The target is holo-[acyl-carrier-protein] synthase from unclassified Candidatus Arthromitus.

Target sequence: MIIGIGCDILEICRVESLLEYKGFLNKYFTDNEIYMFNTQKNKKKYVNKIASNLCVKEAFFKSISSSHKLKNFKFKDVEVLRYEDGRPYLNLLNGLKQLNNNVSITISNERDYVVSFIILEN

Starting minibinder sequence: HLDEEIKELAAYMREHLSRGQQVEAAGDFILAQLKKLGIDSEEEGLALIREIVEKIMAGFRPYLSEEEFRILQGLLMQHGKSVVEDYIAEKAAQ

Here is the predicted structure of the unmutated complex.
Amino acid sequence: MIIGIGCDILEICRVESLLEYKGFLNKYFTDNEIYMFNTQKNKKKYVNKIASNLCVKEAFFKSISSSHKLKNFKFKDVEVLRYEDGRPYLNLLNGLKQLNNNVSITISNERDYVVSFIILEN
Amino acid sequence: HLDEEIKELAAYMREHLSRGQQVEAAGDFILAQLKKLGIDSEEEGLALIREIVEKIMAGFRPYLSEEEFRILQGLLMQHGKSVVEDYIAEKAAQ
């Protein structure tokens, strides 16, 4: 049964501006995510990967926003990672771990924008 | 001999390197193999990184939970793909 849906769209250049703020990455992303961003030596790909992960996190929190049981979580409680074949997935941490098999995500990007969708099931 | 080299690399990574350093070391090894073998196509490069990462991960398997294994494998593959893409692009620009 679908219990939540989230969608977010994000302009990629916004991430370039956010990177000017010291501590932005460490506030919103886990070490594993930062390791993944750092695998992208091309700056455009680096920024795109960060934008994709941020967009998914925003969509995820929208998908749970109507639930009183699933509140008071931080962006770092959610990791956006890639399987060995490149497909994206969520690795939910701490109090969110119980949802790890209940979330489906998709990411699409175009030159200037990223969009993501999340379906939360039970 | 490549299998033995990868076994030694995996043991060194596991015993001496942080996760970020492990990802970088795997990428450096992959780049060295691309140059050594004269790989000049993305398809051959991707086949090579799948083989190398599979063997590195075999060396980690007894020491990682299923979650840790999946995360490291994903990181190594992402880095290997980036290394191949950059290498092929640089070679084409010459």

All structures and all shifts in binding described here were predicted by computation, and none was checked by experiment.

The first design combined the binder changes Arg70Trp and Gln73Asn, and predicted binding was greatly reduced. In the parent sequence, both residues sat on helix 4, with Arg70 against the target's Tyr83 and Tyr89 and Gln73 against its Glu84. The variant could not be placed reliably on the target. A rigid indole may have fitted the tyrosines poorly, or the shorter asparagine may have fallen short of Glu84. Neither change was kept.

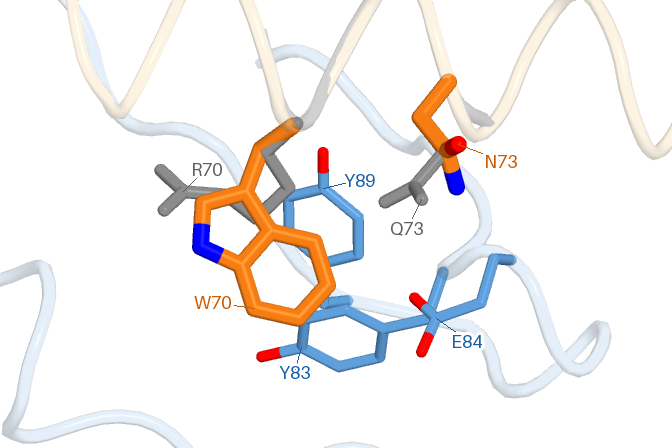
Arg70Trp and Gln73Asn overlaid on the parent's pose near target Tyr83, Glu84 and Tyr89, with old side chains in gray, new ones in orange and target residues in blue. These views use one predicted model apiece and draw its polar contacts as dashes; the text counts only contacts that most of the models share.

Leu75Phe, also on helix 4, sharply reduced predicted binding and was dropped. The leucine had rested against Tyr35 and Met36 on a target helix, whereas the variant had no dependable bound structure. Phenylalanine is also hydrophobic, so its larger, flatter shape was the likelier problem.

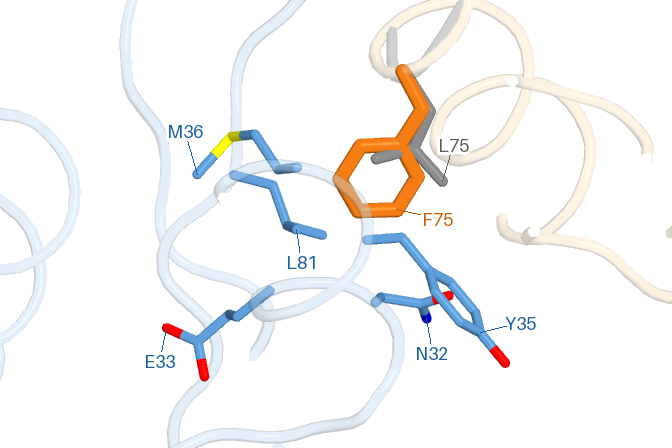
Leu75Phe overlaid on the parent's pose, with target Asn32, Tyr35, Met36 and Leu81.

With Glu67Lys, predicted binding was reduced, and the parent sequence stood. The glutamate, on helix 4, had formed a hydrogen bond with Asn91 on a target strand, which the lysine only grazed. A carboxylate can accept a hydrogen bond from an asparagine amide and a lysine amine cannot, which may explain the loss.

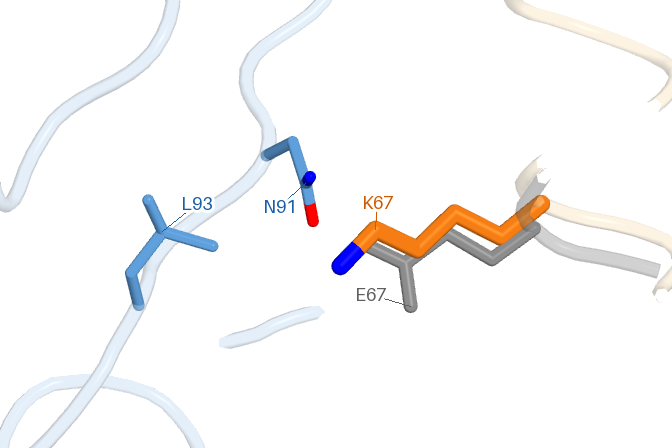
Glu67Lys beside target Asn91 and Leu93.

Glu24Asn, on binder helix 2, left predicted binding much reduced and was set aside. Glu24 had made a salt bridge with Lys41 in a target loop. The shorter, neutral asparagine could not supply that charge pair, a plausible reason why the model found no convincing complex.

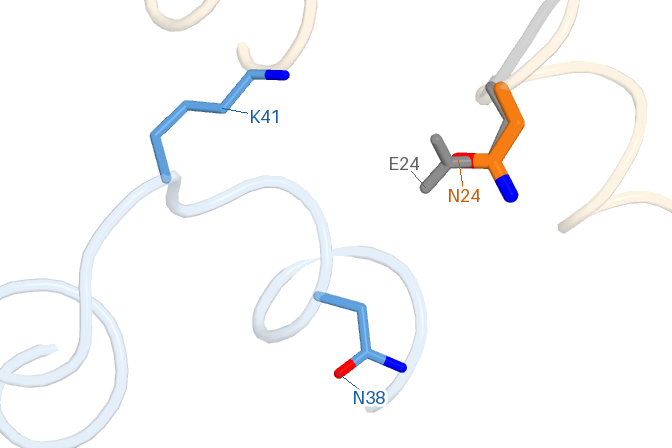
Glu24Asn with target Asn38 and Lys41.

The next design paired Glu24Asp with Ser82Asp, and predicted binding was again strongly reduced. Aspartate preserved the charge at position 24 but had less reach toward the target's Lys41. On helix 4, the other change removed a hydroxyl that had hydrogen-bonded to the backbone of target Thr39. Either could account for the uncertain binding mode, and both were discarded.

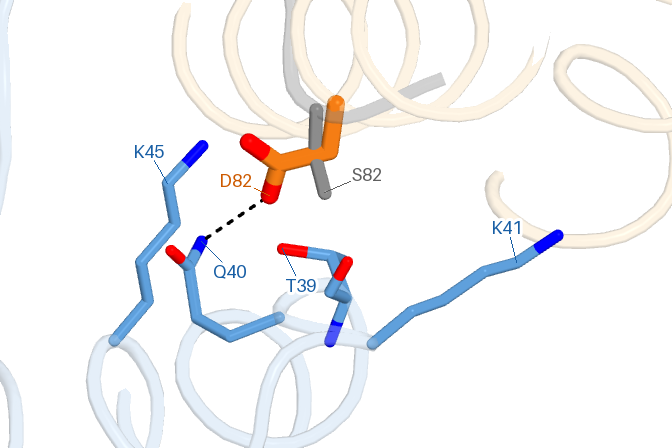
Ser82Asp with target Thr39, Gln40, Lys41 and Lys45.

Leu75Ile together with Asp86Glu reduced predicted binding substantially, so neither was retained. Isoleucine branches closer to the backbone than leucine and may have sat less well on the target's Tyr35 and Met36. Asp86, on helix 4, had only brushed target Lys41 and Lys45. No reliable complex emerged, and the two effects could not be separated.

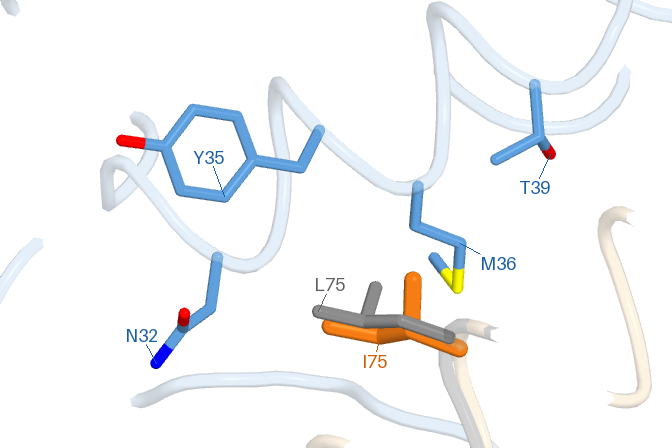
Leu75Ile overlaid on the parent's pose, with target Asn32, Tyr35, Met36 and Thr39.

For Glu67Tyr with Glu85Asn, predicted binding was heavily reduced and the parent sequence stayed in place. The design gave up the carboxylate that had bonded to target Asn91 and the one, further along helix 4, that had formed a salt bridge with target Lys45. Either loss might explain why its position on the target was unresolved.

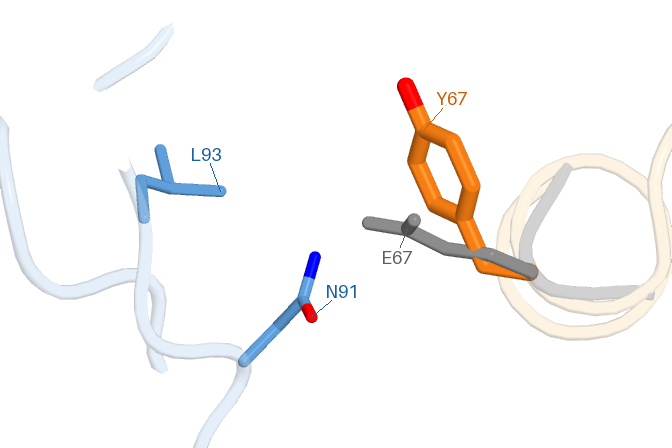
Glu67Tyr overlaid on the parent's pose, with target Asn91 and Leu93.

His79Phe left predicted binding essentially unchanged and was not adopted. The histidine, on helix 4, had lain against target Thr39, and the phenylalanine touched both Thr39 and Lys41. Binder Ser82 gained a hydrogen bond to the Lys41 backbone, and binder Asp86 also settled against that lysine. However, binder Gln78 lost its hydrogen bond to target Lys49, and binder Glu67 came close to the like-charged target Glu79. The gains and losses seem to have cancelled.

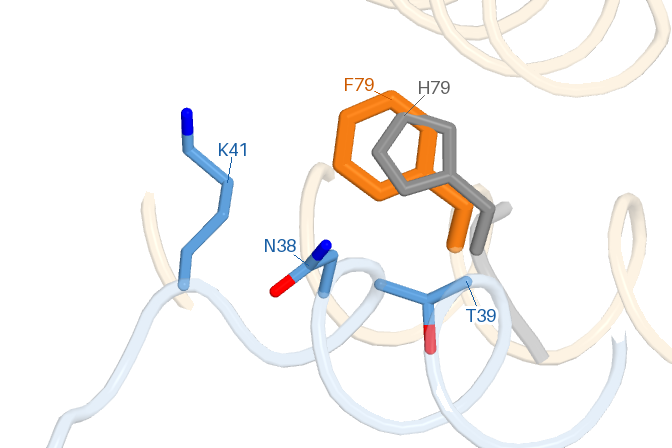
His79Phe with target Asn38, Thr39 and Lys41.

Arg70Gln on its own brought a large reduction in predicted binding and was rejected. No trustworthy complex was obtained. Arginine can lay its long chain and flat, positive guanidinium group against aromatic rings such as the target's Tyr83 and Tyr89, and the shorter, uncharged glutamine was probably a poor substitute.

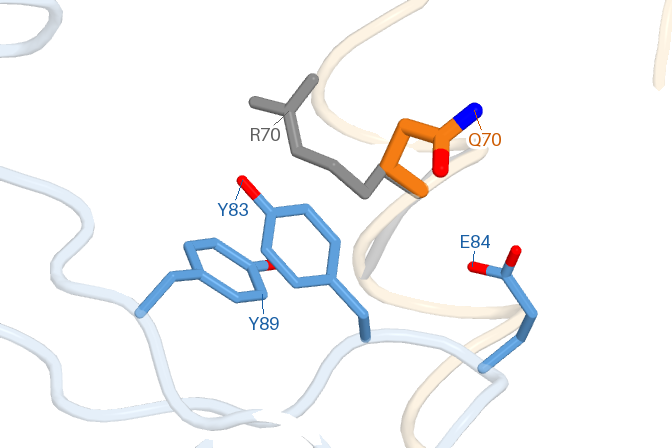
Arg70Gln overlaid on the parent's pose, with target Tyr83, Glu84 and Tyr89.

Ser18Asp and Lys81Arg together greatly improved predicted binding, and this design became the parent sequence. Binder position 18, in a loop, had no lasting contact with the target before or after. On helix 4, Lys81 had only skimmed the target loop of Glu84, Asp85 and Gly86, whereas Arg81 hydrogen-bonded to the Glu84 backbone and lay against Asp85. A guanidinium group, with its spread of hydrogen-bond donors, suits such an acidic loop. The contacts point to Arg81, but neither change was tested alone, and Asp18 may have helped indirectly.

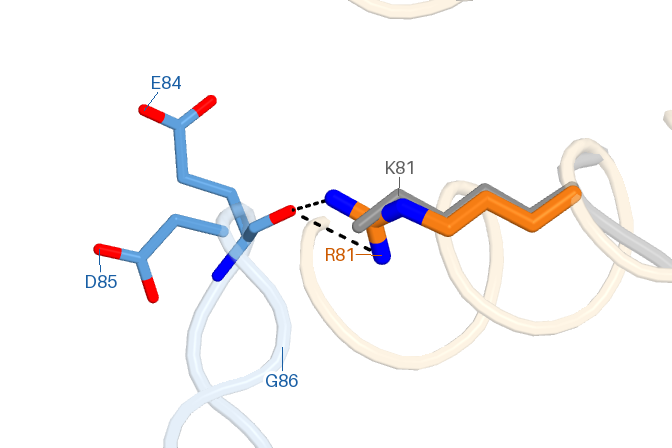
Lys81Arg with target Glu84, Asp85 and Gly86.

Predicted binding was far lower with Arg70Phe, which was not carried forward. The arginine's contacts with target Tyr83 and Tyr89 gave way to an ill-defined complex. Since neither a neutral polar group nor an aromatic ring had replaced it successfully, the tyrosines appeared to favor arginine's combination of length and charge.

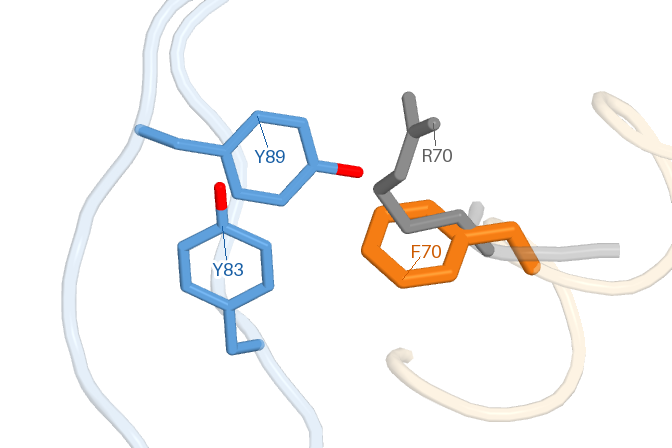
Arg70Phe with target Tyr83 and Tyr89.

Leu75Met reduced predicted binding severely, and leucine was kept. Methionine is similar in size but unbranched and more flexible, and the model could not dock this variant with confidence. Taken with the phenylalanine and isoleucine designs, this suggested that the target surface at Tyr35 and Met36 selects for shape as well as hydrophobicity.

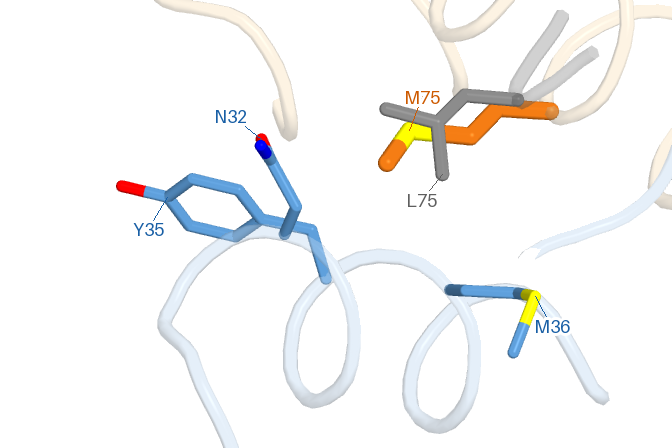
Leu75Met with target Asn32, Tyr35 and Met36.

Glu67Lys was tried again in the updated parent sequence, where it greatly reduced predicted binding and was again dropped. As before, the hydrogen bond to target Asn91 dwindled to a glancing contact. This time a salt bridge that the current parent made between binder Asp86 and target Lys45 was also lost, which may explain the larger penalty.

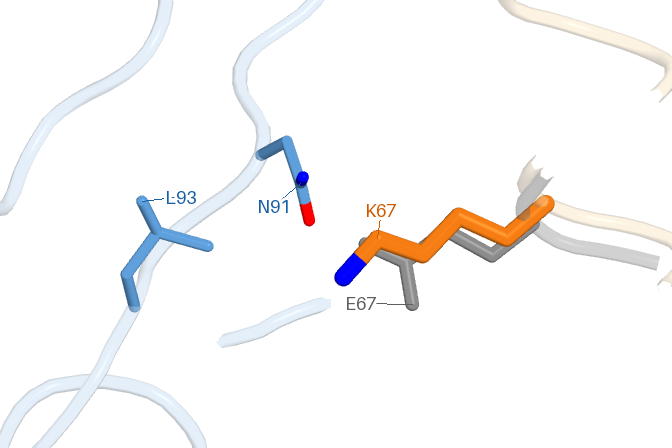
Glu67Lys in the updated parent sequence, with target Asn91 and Leu93.

Combining Arg81Gln with Glu85Phe left predicted binding sharply reduced, with no credible bound arrangement, and neither change was kept. Glutamine removed the guanidinium that had engaged the target's Glu84 and Asp85, while phenylalanine could not replace the salt bridge to its Lys45. Both plausibly mattered, though their shares are unknown.

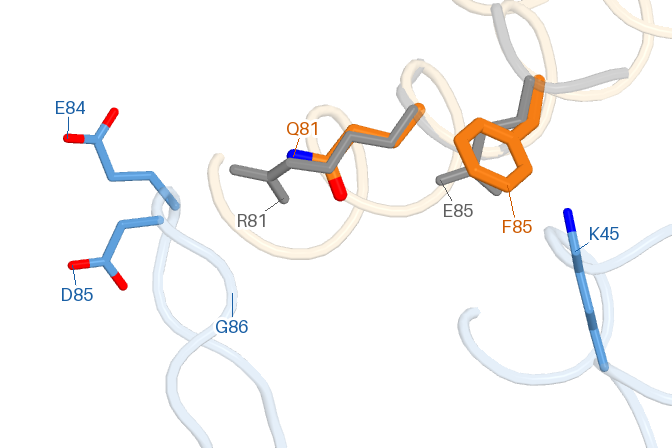
Arg81Gln and Glu85Phe overlaid on the parent's pose, with target Lys45, Glu84, Asp85 and Gly86.

His79Met improved predicted binding and was taken into the parent sequence. Methionine kept the histidine's contact with target Thr39 and added one with Lys41. Binder Ser82 gained a hydrogen bond to the Lys41 backbone, and binder Gln78 traded its packing on target Met36 for Thr39. On the other hand, binder Asp86 lost its salt bridge to target Lys45, and binder Glu67 approached target Glu79. Unlike the phenylalanine design, this one preserved the bond from Gln78 to target Lys49. A flexible side chain may have been easier to accommodate than a ring, although the two changes were made in different parents.

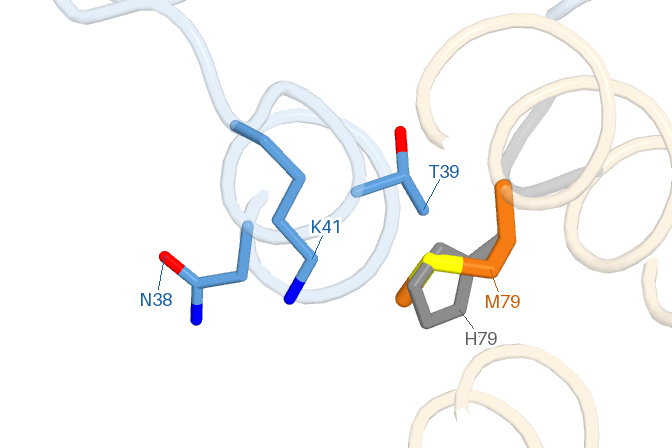
His79Met with target Asn38, Thr39 and Lys41.

With Arg19Ala and Met77Lys, predicted binding was markedly reduced, and the pair was discarded. Arg19, on helix 2, had leaned on target Tyr35, a contact that alanine was probably too small to maintain. Met77, on helix 4, had packed against target Glu84. Lysine there offered a complementary charge, but the complex was too uncertain to show whether it was used, or which change did the harm.

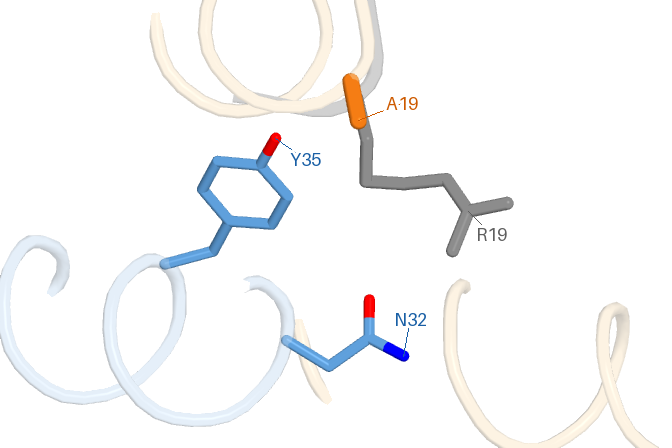
Arg19Ala overlaid on the parent's pose, with target Asn32 and Tyr35.

Gln78Glu improved predicted binding and was retained. The glutamate, on helix 4, kept the glutamine's packing against target Thr39 and Arg82, and turned the hydrogen bond with target Lys49 into a salt bridge. Adding a negative charge without altering the shape probably suited this basic patch. Binder Asp86 also regained its salt bridge with target Lys45. Binder Met79 and Ser82 lost their contacts with target Lys41, so these were apparently dispensable.

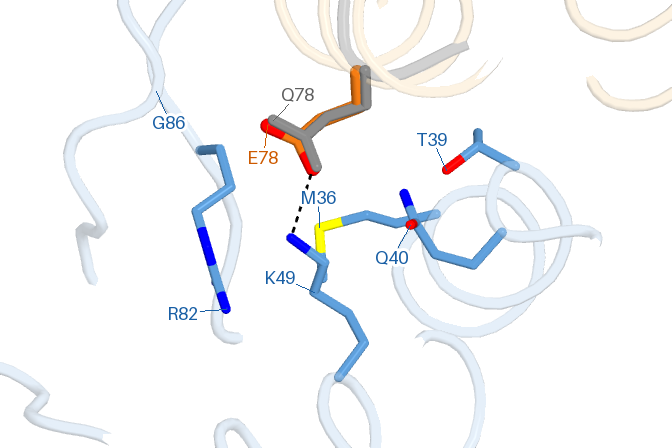
Gln78Glu with target Met36, Thr39, Lys49 and Arg82.

The best design overall carried Ser18Asp, Gln78Glu, His79Met and Lys81Arg. Its predicted binding was greatly improved over the starting sequence, and its interface was modelled with confidence.

Final sequence: HLDEEIKELAAYMREHLDRGQQVEAAGDFILAQLKKLGIDSEEEGLALIREIVEKIMAGFRPYLSEEEFRILQGLLMEMGRSVVEDYIAEKAAQ

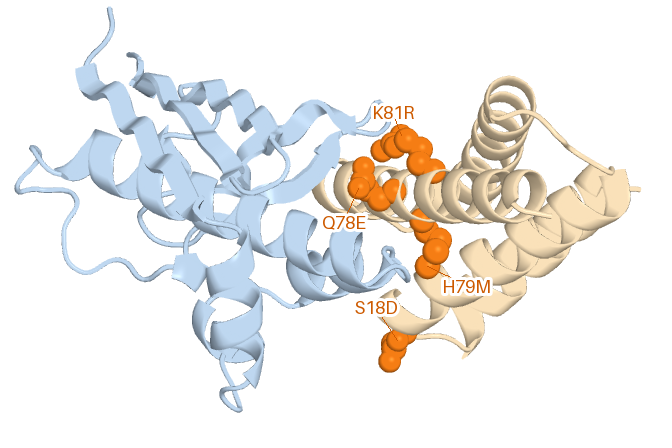
The whole final complex, with the target in pale blue, the binder in pale orange and side chains that differ from the start as orange spheres.

For this target, the predictions favor a binder that works mainly through helix 4, supported by helix 2. Acidic side chains should face the target's lysines, with Glu24 at Lys41, Glu78 at Lys49, and Glu85 and Asp86 at Lys45. Binder Glu67 supplies a hydrogen-bond partner for target Asn91. Arginine is favored at binder position 70, against target Tyr83 and Tyr89, and probably at 81, against the acidic loop at Glu84 and Asp85. The target's Tyr35 and Met36 are best matched by leucine at position 75, and its Thr39 by methionine at 79. Binder Arg19, Gln73, Met77 and Ser82 also held their contacts, but were changed only in pairs, and Ile71, against target Asn32 and Leu81, was never varied.

The predictions argue against replacing Arg70 with a neutral or aromatic residue, reshaping Leu75 even conservatively, reversing the charge at 67, or swapping Glu24 for a shorter, neutral side chain. They favor modest refinements at positions that already touch the target, such as a matching charge or a more adaptable side chain, with the main packing contacts left intact.